The target is a bacterial DUF1905 domain-containing protein.

Target sequence: MSKIFKIYSQVWRWPGDMGWHFVTLPKNLSADIKKVGKRYGAGFVKVKVTVGKSTWVTALFPHKESESYLLSIKQNIRKKEGIWENDKIKASFVLEK

Starting binder sequence: PPLTPRLELLITKMLMVSLDAVGDRGDPEAFREDVRLARQAARTIQKDFPGVSVETILEIFRRLGERAENGGEPVSPEAILAILERAQ

All structures and binding changes described here are computed predictions, not measurements.

The first mutant carries L15N in the binder's first helix, where Leu15 rests against the target's Gly41, Ala42 and Phe44. Set against the starting design, its predicted binding is indistinguishable, and the edit is not kept. Asn15 touches only Phe44, which suggests that leucine's additional contacts with this target loop count for little.

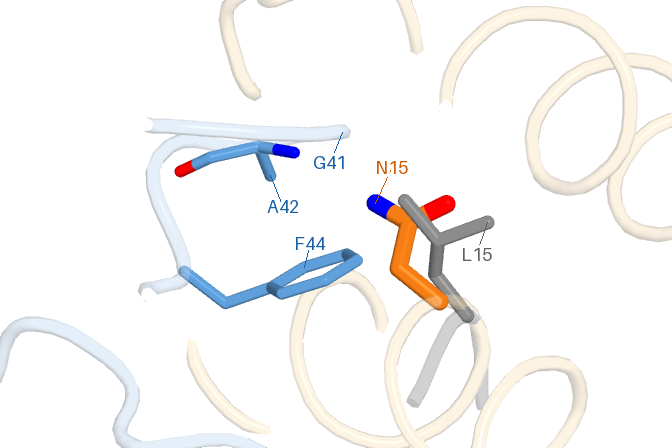
L15N beside the target's Gly41, Ala42 and Phe44, with the old side chain gray, the new one orange and target residues blue. Each close-up shows one of several predicted models, with close polar atoms joined by dashes; the text counts only contacts that most of the models share.

D20K reverses the charge of a first-helix aspartate that hydrogen-bonds to the target's Thr58 and forms a salt bridge with its Lys74. The predicted outcome is a loss of binding, so Asp20 stays. The mutant cannot be placed reliably on the target, but a lysine facing Lys74 would probably turn attraction into repulsion.

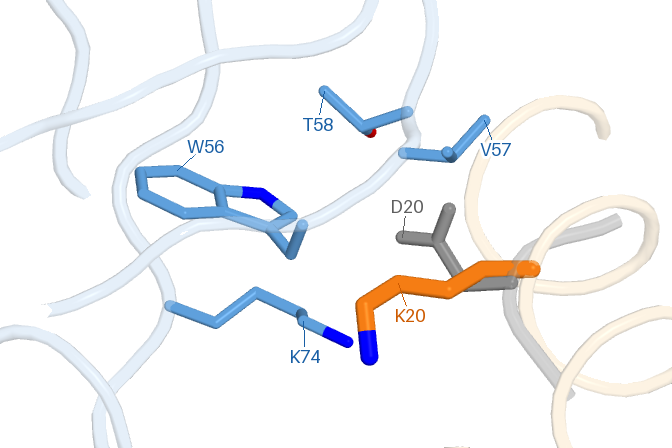
D20K laid onto the earlier design's pose, near the target's Thr58 and Lys74.

K13F replaces a first-helix lysine that lies against the target's Trp20 and Phe22 and hydrogen-bonds to its Ser72. Predicted binding is sharply up, and this mutant becomes the best design so far. Phe13 keeps both aromatic neighbors and adds the target's Phe61. A ring likely suits this nonpolar patch much better than a charged side chain, enough to outweigh losing the hydrogen bond and a salt bridge from binder Asp24 to target Lys74.

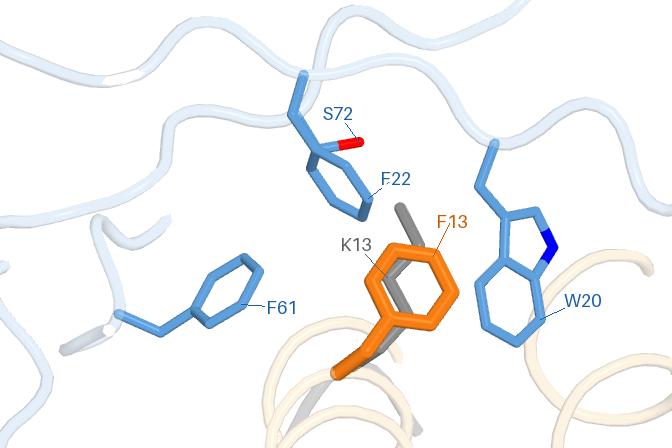
K13F among the target's Trp20, Phe22, Phe61 and Ser72.

L10P alters a first-helix leucine that now touches the target's Trp14 and Trp20. Compared with the best design so far, its modelled binding is far inferior, and Leu10 is retained. No dependable bound structure emerges. Proline lacks the backbone hydrogen that a helix needs for bonding, so it may distort this helix as well as remove the leucine's contacts.

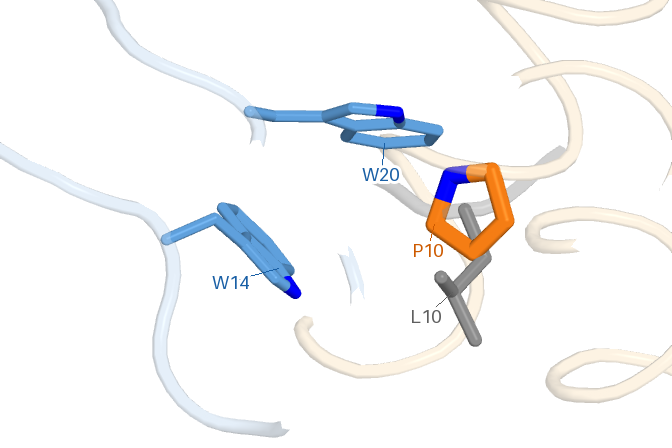
L10P next to the target's Trp14 and Trp20.

E8D and E29P come together. In the first helix, Glu8 lies along the target's Lys64 and pairs with its charge; in the second, Glu29 touches the target's Asn76 and pairs with its Lys80. The outcome is a large predicted loss of binding, and neither edit is kept. The binding arrangement is uncertain. The shorter aspartate may reach its partner poorly, or proline may disturb the second helix, but the effects cannot be separated.

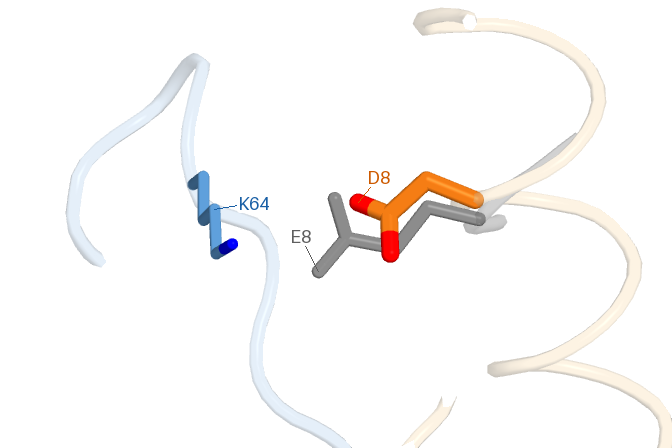
E8D laid onto the earlier design's pose, beside the target's Lys64.

D20N and E69K change two binder acids: Asp20, which engages the target's Thr58 and Lys74, and third-helix Glu69, which forms a salt bridge with its Lys46. Computed binding is far down, and both acids stay. Asn20 still hydrogen-bonds to Thr58 but loses the salt bridge, while Lys69 finds no lasting partner. Giving up two charge pairs with target lysines plausibly explains the drop, though each edit's share is unknown.

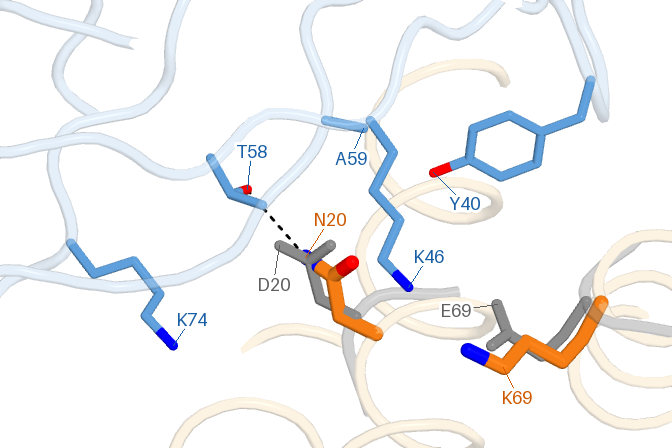
D20N and E69K with the target's Tyr40, Lys46, Thr58, Ala59 and Lys74.

L37K puts a charge on the second helix, where Leu37 leans against the target's Lys74. Set against the best design so far, the mutant is predicted to bind far more weakly and is dropped. Lys37 contacts the target's Trp20 instead. A positive side chain is probably unwelcome between that ring and Lys74, where leucine supplies a neutral surface.

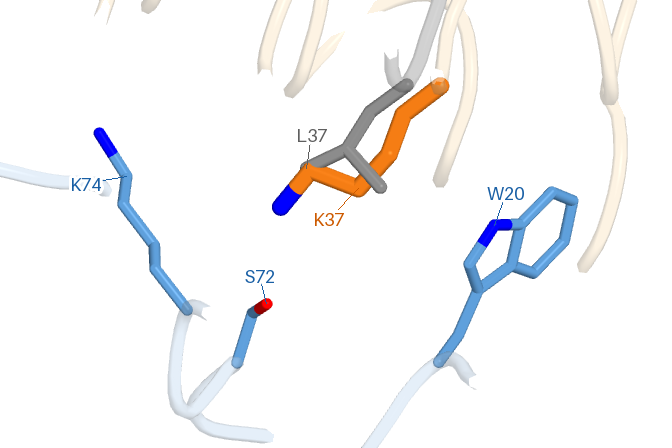
L37K near the target's Trp20, Ser72 and Lys74.

The next mutant combines P5Y and Q40M. Pro5, early in the first helix, only grazes the target's Glu65. Gln40, in the second, nestles against the target's Met18 and Trp20, hydrogen-bonding to the former's backbone and to the latter. The modelled outcome is a large loss of binding, and the pair is discarded. Tyr5 touches the target's His63 and Glu65, with a hydrogen bond to His63, while Met40 retains only contact with Met18. Losing glutamine's hydrogen bonds is a likely cost, although the tyrosine may also contribute.

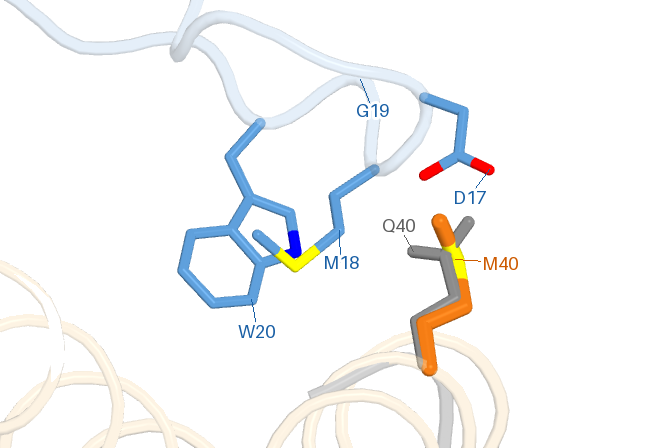
Q40M beside the target's Asp17, Met18, Gly19 and Trp20.

R6K keeps the charge of a first-helix arginine that rests on the target's Trp14. Predicted binding is flat against the best design so far, and Arg6 remains. Lys6 makes no persistent contact with the target, so the arginine's contact appears to contribute little.

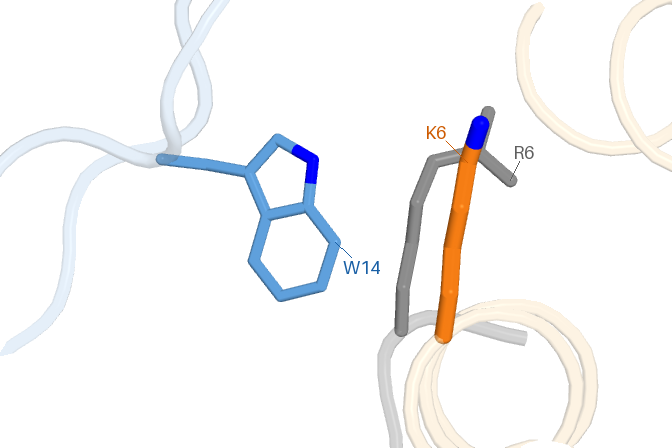
R6K next to the target's Trp14.

L15I and Q40A change the binder's Leu15, now touching the target's Phe44, and Gln40, the hydrogen-bond partner of its Met18 and Trp20. Beside the best design so far, this mutant's computed binding is far inferior, and neither edit is carried forward. Ile15 still meets Phe44, whereas Ala40 scarcely reaches Met18. Both mutants lacking Gln40 fare badly, which points to its hydrogen bonds, though neither changes that position alone.

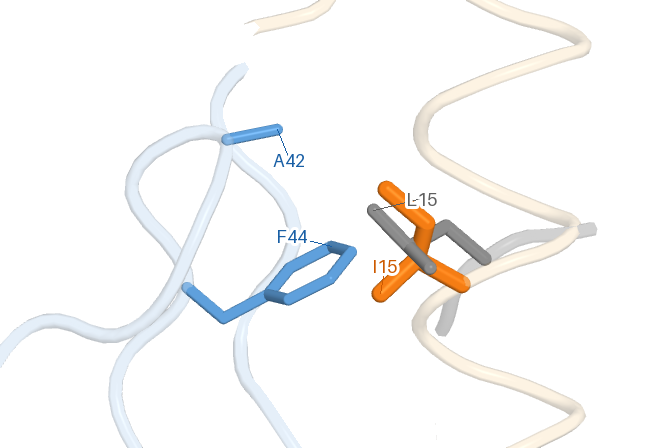
L15I beside the target's Ala42 and Phe44.

L9F and M16A enlarge one first-helix side chain and shrink another. Leu9 touches the target's Trp14, and Met16 sits against its Phe44, Ala59 and Phe61. The outcome is a predicted gain in binding, and both edits join K13F in the best design so far. Phe9 reaches the target's Trp14, Trp20, Phe22, Phe61, His63 and Leu70, while Ala16 still meets Phe44 and Phe61. The ring seems to fill this largely aromatic pocket more fully, and alanine may allow a closer fit, but neither edit can be credited alone.

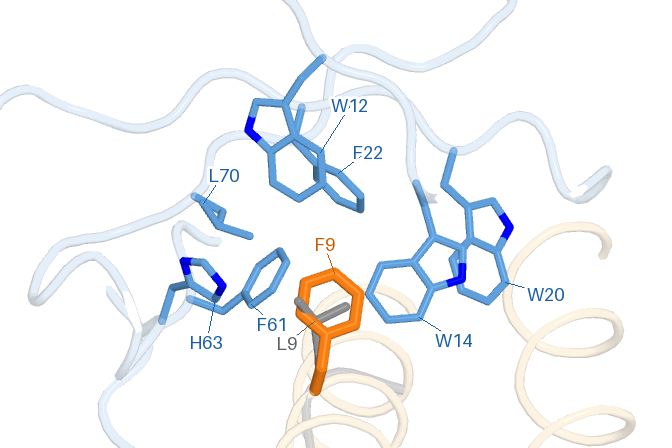
L9F among the target's Trp12, Trp14, Trp20, Phe22, Phe61, His63 and Leu70.

D20L is paired with V75I. Binder Asp20 now hydrogen-bonds to the backbone of the target's Ala59 as well as engaging Thr58 and Lys74. Val75, in a binder loop, shares a backbone hydrogen bond with the target's Ala42. Predicted binding is steeply down, and both edits are set aside. Leu20 merely touches Thr58, Ile75 only brushes the target's Gly41 and Ala42, and binder Phe9 loses some of its contacts. Stripping the polar bonds from position 20 is a plausible cause, perhaps compounded by the loosened loop.

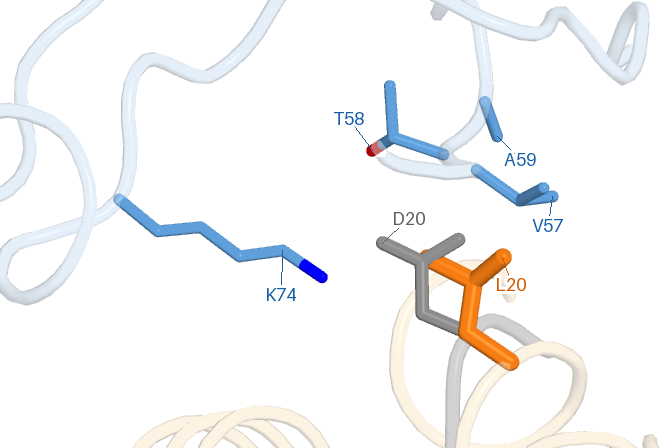
D20L near the target's Val57, Thr58, Ala59 and Lys74.

D20N on its own keeps the approximate shape of the aspartate that meets the target's Thr58, Ala59 and Lys74, but removes its charge. Set against the best design so far, its predicted binding is inferior, so Asp20 stays. Asn20 preserves the hydrogen bonds without the salt bridge, and binder Asp24 pairs with Lys74 instead. This suggests that the charge matters specifically at position 20, and that a nearby acid cannot fully stand in.

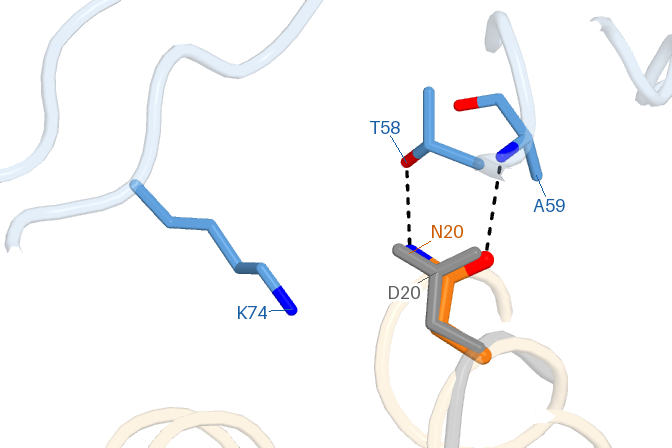
D20N with the target's Thr58, Ala59 and Lys74.

D34Y replaces a second-helix aspartate that also forms a salt bridge with the target's Lys74. The computed outcome is a large loss of binding, and Asp34 is retained. No trustworthy placement is available to show new contacts. The edit removes a charge partner for the lysine, and the bulky ring may also crowd the site.

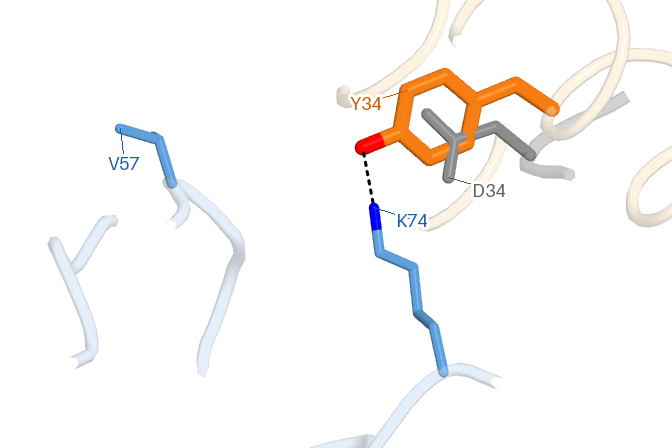
D34Y near the target's Val57 and Lys74.

L19V shortens a first-helix side chain lying against the target's Tyr40 and Phe44. Predicted binding is up, and the mutant becomes the best design so far. Val19 keeps the same neighbors, while the backbone hydrogen bond from binder Val75 shifts from the target's Ala42 to Gly41. The smaller residue may let this target loop settle more comfortably, but the contacts do not clearly explain the gain.

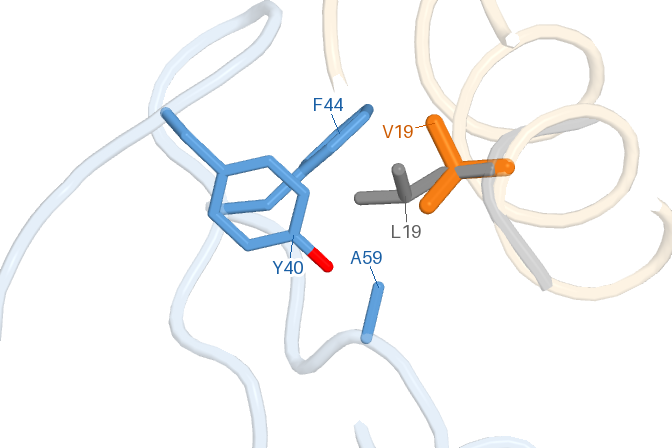
L19V beside the target's Tyr40, Phe44 and Ala59.

A30S adds a hydroxyl to a second-helix alanine in glancing contact with the target's Asn76. Compared with the best design so far, its modelled binding is indistinguishable, and Ala30 stays. Ser30 hydrogen-bonds to Asn76, but the backbone of binder Glu29 loses its own bond to that residue, so the exchange may simply cancel out.

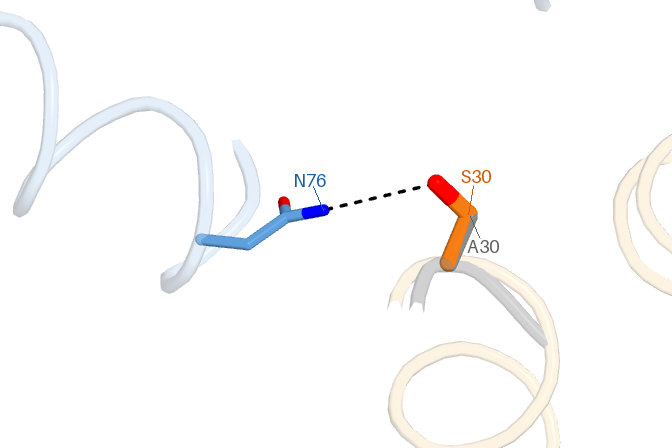
A30S next to the target's Asn76.

The best design overall carries L9F, K13F, M16A and L19V. It is predicted to bind far better than the starting design, and its interface is modelled with confidence.

Final binder sequence: PPLTPRLEFLITFMLAVSVDAVGDRGDPEAFREDVRLARQAARTIQKDFPGVSVETILEIFRRLGERAENGGEPVSPEAILAILERAQ

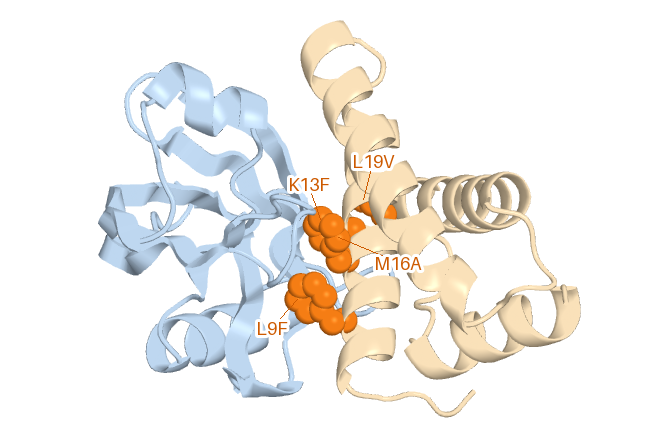
The final complex, with the target pale blue, the binder pale orange and side chains that differ from the start as orange spheres.

The predictions favor a binder whose first helix presents aromatic rings to the target's Trp20, Phe22 and Phe61. Phenylalanine at binder position 13 has the clearest support, and phenylalanine at 9 is favored in combination with alanine at 16. Against the target's Tyr40 and Phe44, valine is preferred to leucine at binder position 19. Positions 6, 15 and 30 appear more forgiving, accepting lysine, asparagine and serine respectively with little change.

Around that nonpolar center, the predictions favor acids facing the target's lysines, above all binder Asp20 and Asp34 at target Lys74, with the binder's nonpolar Leu37 alongside. On the less direct evidence of paired edits, they also favor keeping binder Gln40 for its hydrogen bonds to the target's Met18 and Trp20, and binder Glu8 and Glu69 opposite the target's Lys64 and Lys46. The changes to avoid are positive charge near target Lys74, neutral or bulky replacements for the acids that pair with it, and new prolines in the binder's contacting helices.